The target is a pentapeptide repeat-containing protein from Actinomadura, and the sequence used here may represent a single domain of it. The site is a stretch of loops beside a short helix near the C-terminus, and the binder is a nanobody (VHH).

Target sequence: MSGPDLKGVNLLEANLRRTVLLDSALTGAHLTGADLEHANLANAVLHHANLKGVKLWGASLRGADLRGVIGMSEQQIRAVARVDERTRF

Starting nanobody: QVQLVESGGGLVQAGGSLRLSCAASGILSSDAPRGWYRQAPGKERELVAGINLSSGNTYYADSVKGRFTISRDNAKNTVYLQMNSLKPEDTAVYYCAADGDTDDPIDYWGQGTQVTVSS

Co-folded model of the target and the binder:
């Protein structure tokens, strides 16, 4: 894991459009209302992150681990973000 | 080159219905999301509904859940937004959007179609 360690970080309503968060540790991150449109979250670990109101249009979640996330369902995430067979829900 | 053309907007009374259509020309990846944004005067543009053309998974903003339905007709390369139980708060320009499937993604947008809901 070579990405930033952002466990439990408060990113409420943060503007993270197009931000590179590849391989990041985001377990328990507070992302409510954050703008992650087109962000690169490939291989990020988002266990139990709060995604309520998050804008995910066009974000990459290829290989990401989303187990336990709240605020958005698997169906909602798959509708707007890019996932692959490695992406866990 | 991808072009998106919206149709179906108009003036409707509260409680009424409209159906928006978005026809695409050109080639879009089936894994790329298609969707509808709206922008009301003085407000930021918001994603209203999205659909993945390959899986059929859908997304709805909380403000429209239960009232709006996004659907697709892949043979016509067209996405629809059925808007029921319209409220004055739904008044906005509605834009069809498609995510580009590139390393430096480029969103494609329609010209917008006005929806006005009178009380």
């Amino acid at each position: 894991m070579s990405g930033p360690d952002l466990k439990g970080v408060n990113l409420l309503e943060a503007n993270l459009r197009r931000t590179v968060l590849l391989d990041s540790a985001l377990t328990g991150a507070h992302l409510t209302g954050a703008d992650l449109e087109h962000a690169n979250l490939a291989n990020a670990v988002l266990h139990h992150a709060n995604l309520k109101g998050v804008k995910l249009w066009g974000a990459s979640l290829r290989g990401a681990d989303l187990r336990g996330v709240i605020g958005m369902s698997e169906q909602q995430i798959r509708a707007v973000a890019r996932v692959d067979e490695r992406t866990r829900f | 080159q991808v072009q998106l053309v919206e149709s179906g907007g108009g003036l409707v009374q509260a409680g009424g219905s409209l159906r928006l259509s978005c026809a695409a020309s050109g080639i879009l990846s089936s894994d790329a999301p298609r969707g509808w944004y709206r922008q009301a005067p003085g407000k930021e543009r918001e994603l209203v509904a999205g659909i993945n053309l390959s899986s059929g998974n859908t997304y709805y903003a909380d403000s429209v859940k239960g009232r709006f339905t996004i659907s697709r007709d892949n043979a016509k390369n067209t996405v629809y937004l059925q808007m029921n139980s319209l409220k004055p708060e739904d008044t906005a320009v509605y834009y069809c959007a498609a995510d580009g499937d590139t390393d430096d993604p480029i969103d494609y947008w329609g010209q917008g179609t006005q929806v006005t809901v009178s009380s």

Residues are numbered sequentially along each chain, without an antibody numbering scheme. All structures and binding outcomes here are predictions, with no affinity measurement behind them.

In the starting model, the binder's Pro33 (CDR1), Tyr37 and Leu47 (framework), and Ala97 and Asp99 (CDR3) gather around the target's Trp57. The binder's Asn57, Thr58 and Tyr59, in CDR2, lie along the target helix, while CDR3 also reaches the target's His38 and Arg82. Each trial makes one replacement in the binder and is compared with the baseline, the best design up to that point.

The first trial is Tyr59→Asp, and the predicted interaction loses strength against the baseline. The tyrosine rests against the target's Met72, Gln76 and Val80. Aspartate keeps only Gln76, to which it forms a hydrogen bond. Elsewhere, the binder's Asn52 gains a hydrogen bond to the backbone of the target's Arg78, and its Asp99 meets the target's Gly58. These gains apparently cannot repay the loss of an aromatic ring covering nonpolar methionine and valine side chains.

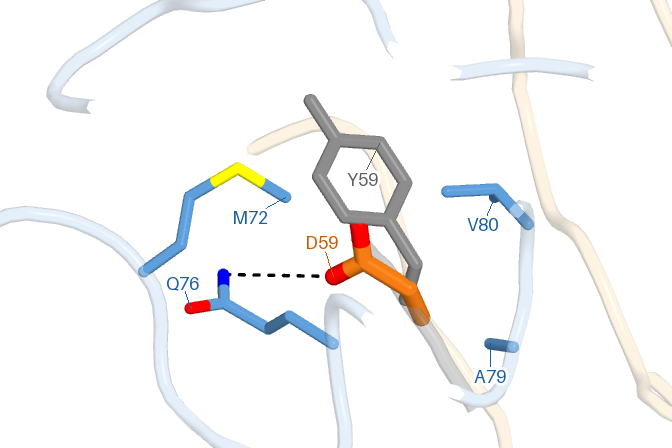
Tyr59→Asp beside the target's Met72, Gln76, Ala79 and Val80, with the old side chain in gray, the new one in orange and target residues in blue. Throughout, dashed lines are the polar contacts of just the one model drawn; the text follows the consensus of the predictions, so the two can differ.

Thr102→Pro, in CDR3, leaves the modelled binder no more or less sticky toward the target. Threonine only grazes the target's Arg82, whereas proline settles against it, and the binder's Asp99 again picks up the target's Gly58. A little extra contact evidently need not improve a design, and the threonine stays.

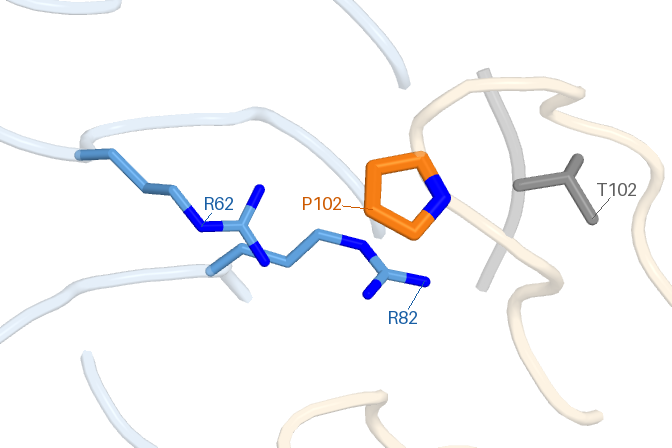
Thr102→Pro with the target's Arg62 and Arg82.

The Ala97→Trp variant is predicted to bind far worse. Alanine's methyl group sits against the target's Trp57, and with tryptophan in its place the binder can no longer be positioned reliably. The likely reason is crowding, since the target's ring is already surrounded by binder side chains and would leave little room for another.

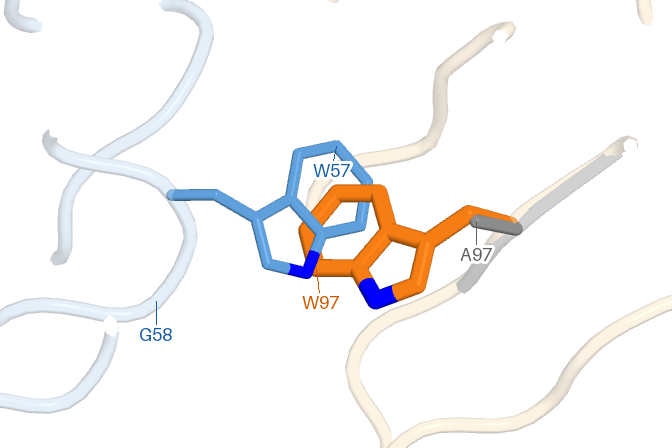
Ala97→Trp, laid onto the earlier design's pose, with the target's Trp57 and Gly58.

With Asn57→Ile, the computed association deteriorates sharply. The binder's asparagine lies against Gln75, Arg78 and Ala79 of the target helix, but the isoleucine variant yields no trustworthy complex. A branched hydrocarbon may be a poor match for this largely polar patch, in shape or in chemistry.

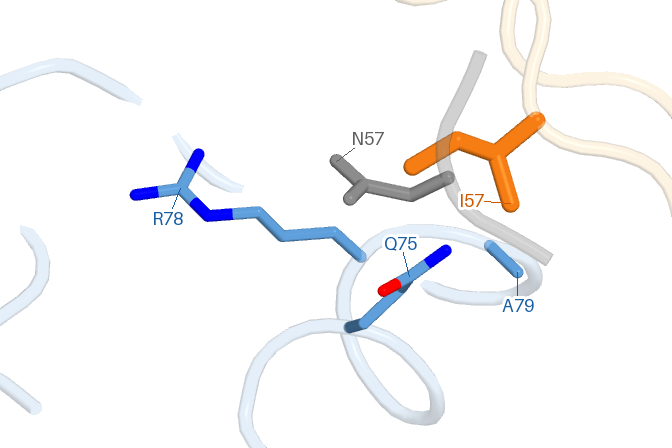
Asn57→Ile with the target's Gln75, Arg78 and Ala79.

The modelled interaction of the Asn52→Asp variant is much weaker than the baseline's. This CDR2 asparagine only brushes the target's Arg78 and Ala79, yet the change leaves the binding mode uncertain. These target residues lie near the C-terminal end of the helix, where backbone carbonyl oxygens tend to be exposed. A carboxylate could be repelled there, despite the nearby arginine.

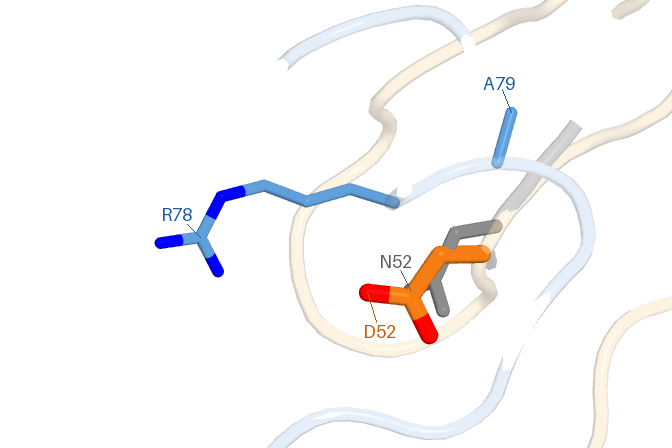
Asn52→Asp with the target's Arg78 and Ala79.

Gly35→Pro makes the binder far less sticky in the prediction. The glycine, at the end of CDR1, has only a faint contact with the target's Trp57, and the proline variant finds no dependable placement. Proline adds bulk, restricts the backbone and removes an amide hydrogen, so it could disturb either the interface or the nanobody's own fold.

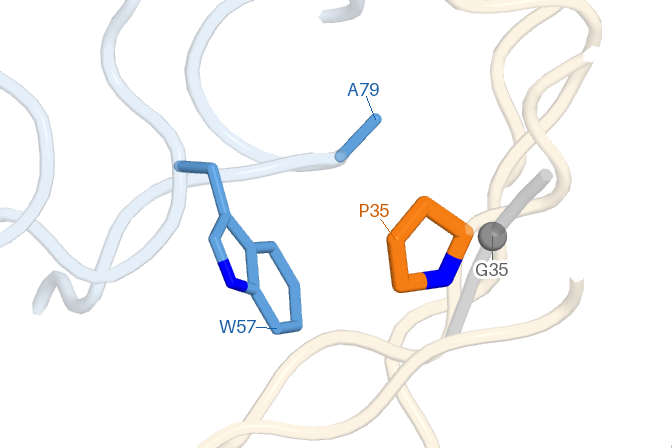
Gly35→Pro with the target's Trp57 and Ala79.

The Gly100→Asp variant is expected to bind about as well as the baseline. Glycine makes a backbone hydrogen bond with the target's Arg82, while aspartate merely skims that residue. Placing opposite charges near each other does not guarantee a salt bridge, and the replacement is not kept.

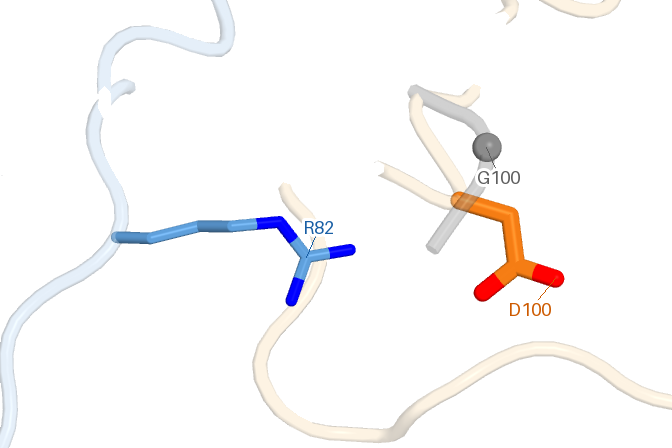
Gly100→Asp with the target's Arg82.

With Asn52→Arg, the predicted association improves. Where asparagine scarcely reaches the helix, arginine lies against the target's Arg78. The binder's Pro33 also gains contact with the target's Ala79, and a backbone hydrogen bond to the target's Arg82 passes from Gly100 to Thr102. Given the result with aspartate, a plausible reading is that the end of the helix favors a long, positively charged hydrogen-bond donor. Arg52 becomes part of the baseline.

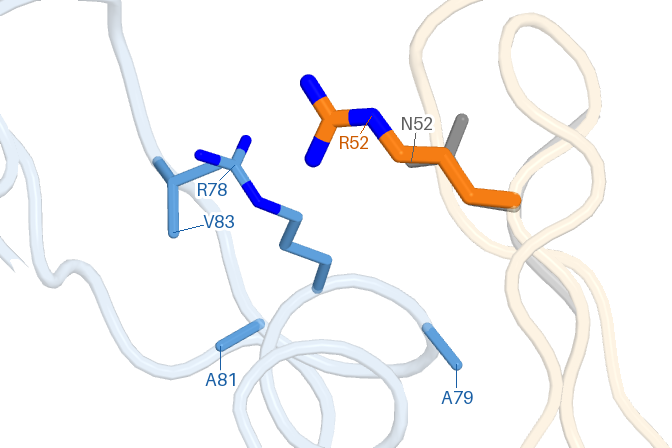
Asn52→Arg with the target's Arg78, Ala79, Ala81 and Val83.

The interaction computed for Thr102→Tyr falls short of this new baseline. Tyrosine retains the backbone hydrogen bond to the target's Arg82 and adds contact with its Arg62. However, the binder's Pro105 loses both its contact with the target's His38 and a backbone hydrogen bond that the baseline makes with the target's Arg18. The large ring may shift CDR3, costing more along the loop than it gains locally.

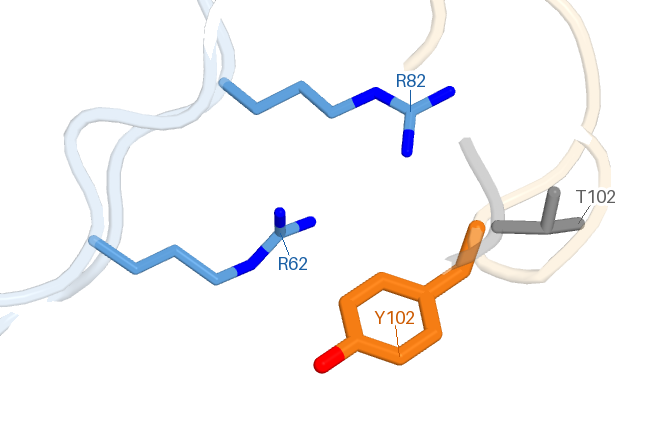
Thr102→Tyr with the target's Arg62 and Arg82.

Asp104→Gln has no clear effect on the binder's predicted stickiness. Both side chains pass only lightly by the target's Arg82, which suggests that the charge here matters little. The hydrogen bond from the binder's Pro105 to the target's Arg18 disappears without evident cost, and the baseline is unchanged.

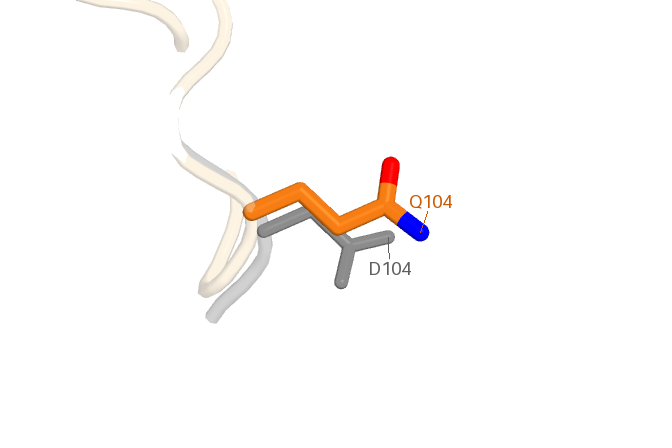
Asp104→Gln, with no target residue near enough to be drawn.

Gly35→Pro, tried now alongside Arg52, is again predicted to bind far worse. Glycine's slight contact with the target's Trp57 gives way, as before, to a complex that cannot be modelled with confidence. The gain at position 52 does not make proline tolerable here.

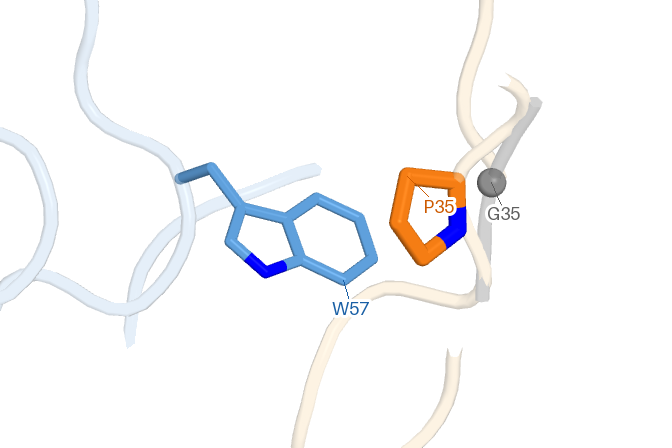
Gly35→Pro, laid onto the earlier design's pose, with the target's Trp57.

With Asp107→Tyr, the modelled association weakens greatly. The aspartate, late in CDR3, forms hydrogen bonds with the target's His38 and Trp57 and nestles against the histidine. The tyrosine variant has no convincing bound arrangement. A compact carboxylate can accept hydrogen bonds from both rings' nitrogen atoms, a geometry that a bulky phenol probably cannot reproduce.

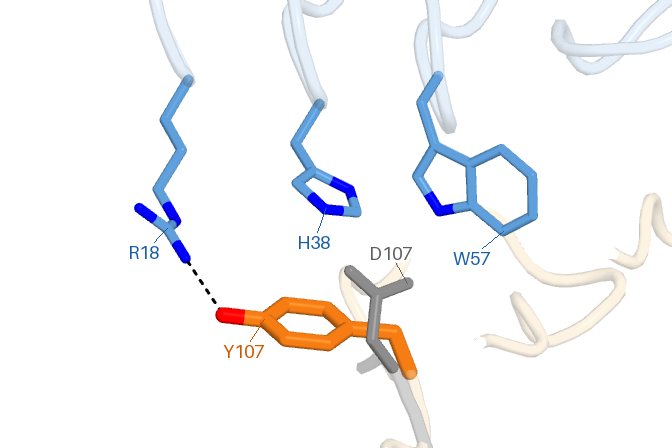
Asp107→Tyr with the target's Arg18, His38 and Trp57.

The Ile106→Arg variant gives up some predicted strength against the baseline. Neither residue makes lasting contact with the target, but the neighbors on both sides are affected. The binder's Pro105 loses its hydrogen bond to the target's Arg18, and its Asp107 no longer sits snugly against the target's His38. Isoleucine may therefore help indirectly, by supporting the shape of CDR3.

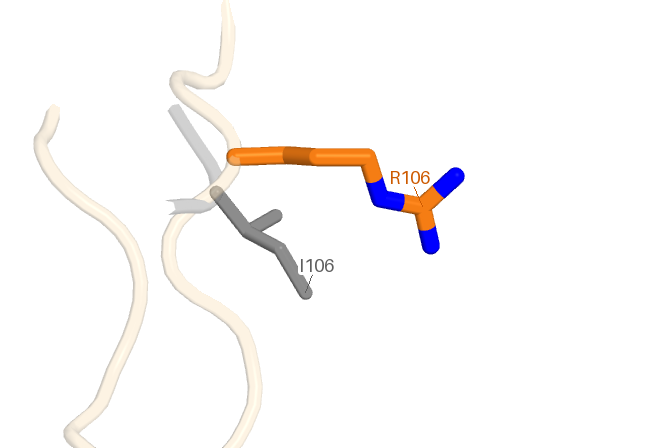
Ile106→Arg, with no target residue near enough to be drawn.

Asn57→Asp renders the binder stickier toward the target in the model. Aspartate stays against the target's Gln75 and Arg78, though contact with Ala79 lapses. The binder's Thr58 loses its hydrogen bond to Gln75, while its Asp99 gains close contact with the target's Arg82. These shifts do not clearly explain the gain. Unlike isoleucine, aspartate preserves asparagine's shape and polarity, and its charge may complement Arg78, although no salt bridge appears. Asp57 joins Arg52 in the baseline.

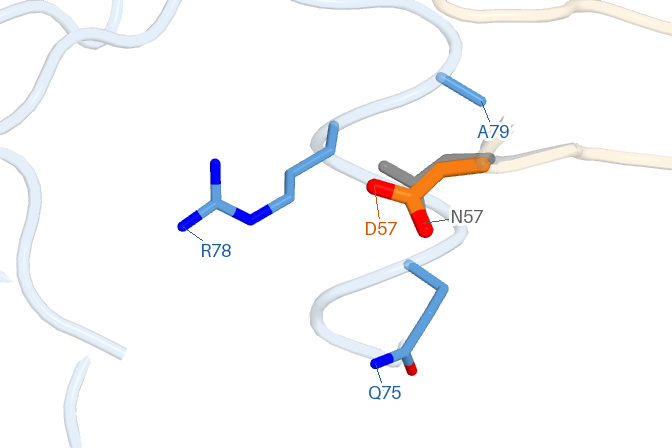
Asn57→Asp with the target's Gln75, Arg78 and Ala79.

The Gly35→Ile variant is expected to bind much more poorly. Replacing the glycine that just reaches the target's Trp57 once more leaves the complex ill defined. Isoleucine has an ordinary backbone, so proline's special constraints cannot be the whole story. Lack of space would account for both results.

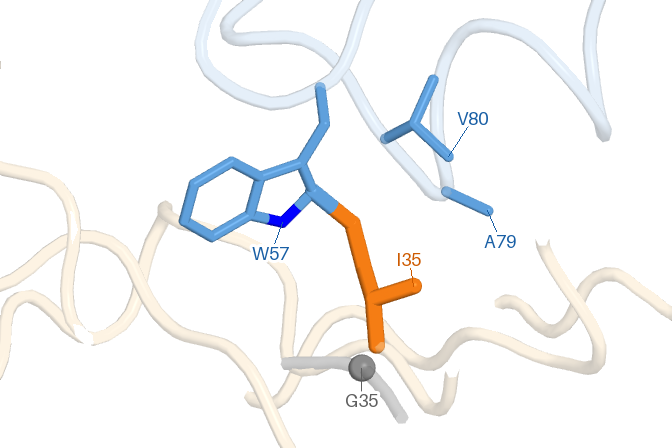
Gly35→Ile with the target's Trp57, Ala79 and Val80.

With Pro33→Leu, the computed association strengthens. Proline contacts the target's Trp57, Ala79 and Val80, and leucine keeps Trp57 and Val80 while exchanging Ala79 for Ala81. The binder's Ala97 loses touch with the target's Trp57, and its Asp99 gives up the close contact with Arg82. The longer, more flexible leucine probably fits this hydrophobic patch well enough to outweigh those losses. Leu33 is carried forward.

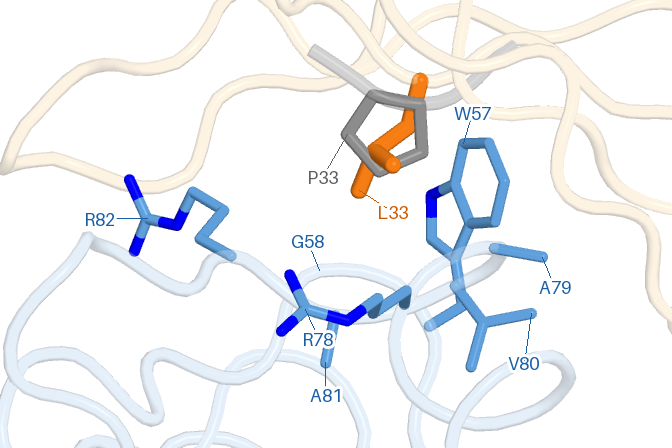
Pro33→Leu with the target's Trp57, Gly58 and Arg78 through Arg82.

Gly100→Asp, repeated on this baseline, leaves the predicted strength about where it was. Glycine now has no consistent contact with the target, and aspartate makes only a glancing one with its Arg82. An added charge here again brings no clear benefit, so glycine remains.

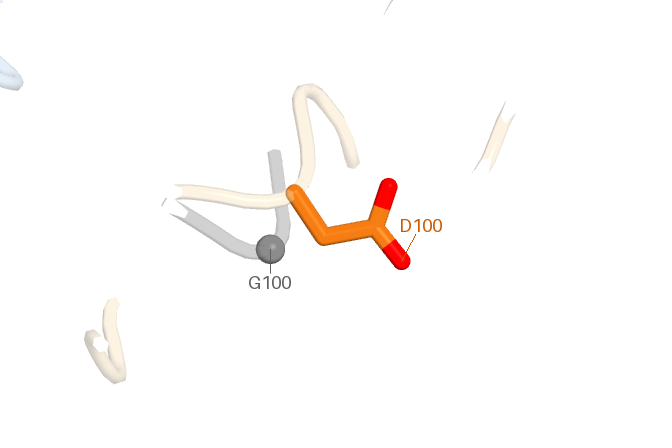
Gly100→Asp, with no target residue near enough to be drawn.

The best design overall carries Pro33→Leu/Asn52→Arg/Asn57→Asp. It is predicted to bind far better than the starting nanobody, although confidence in its modelled interface is only moderate.

Final nanobody: QVQLVESGGGLVQAGGSLRLSCAASGILSSDALRGWYRQAPGKERELVAGIRLSSGDTYYADSVKGRFTISRDNAKNTVYLQMNSLKPEDTAVYYCAADGDTDDPIDYWGQGTQVTVSS

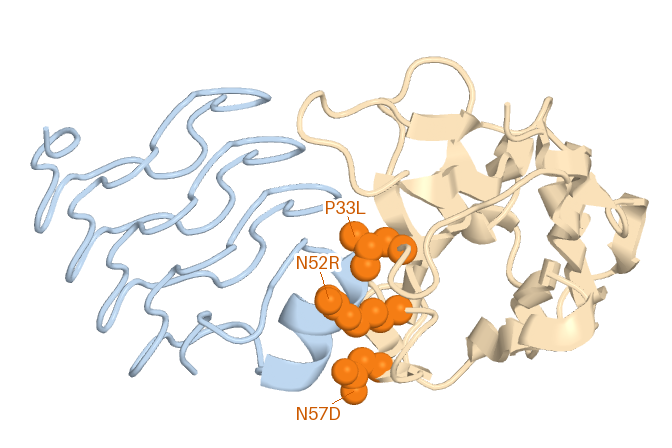
The final complex, with the target in pale blue, the binder in pale orange and the side chains that differ from the start as orange spheres.

The predictions favor a binder that covers the target's Trp57 and Val80 with hydrophobic side chains. In the final model, the binder's Leu33 and Leu47 meet both, and its Tyr37 lies against Trp57 while hydrogen-bonding to the target's Glu37. The binder's Tyr59 extends this cover over the target's Met72 and Val80. Close to the target's tryptophan, binder positions 35 and 97 are best kept small, as glycine and alanine.

Around that center, the favored polar groups depend on exact placement. Binder position 52 suits arginine, which in the final model hydrogen-bonds to the backbone of the target's Arg78, Ala81 and Val83. Position 57 suits a short acidic side chain beside the target's Gln75 and Arg78, and position 107 an aspartate bridging its His38 and Trp57. Salt bridges from the binder's Glu44 to the target's Lys55 and from its Asp101 to the target's Arg62 also appear, though no trial tests them.

The predictions argue against aspartate at binder positions 52 and 59, isoleucine at 57, and added bulk at 35, 97 or 107. They also disfavor tyrosine at 102 and arginine at 106, both of which loosen the modelled hold of CDR3 near the target's His38.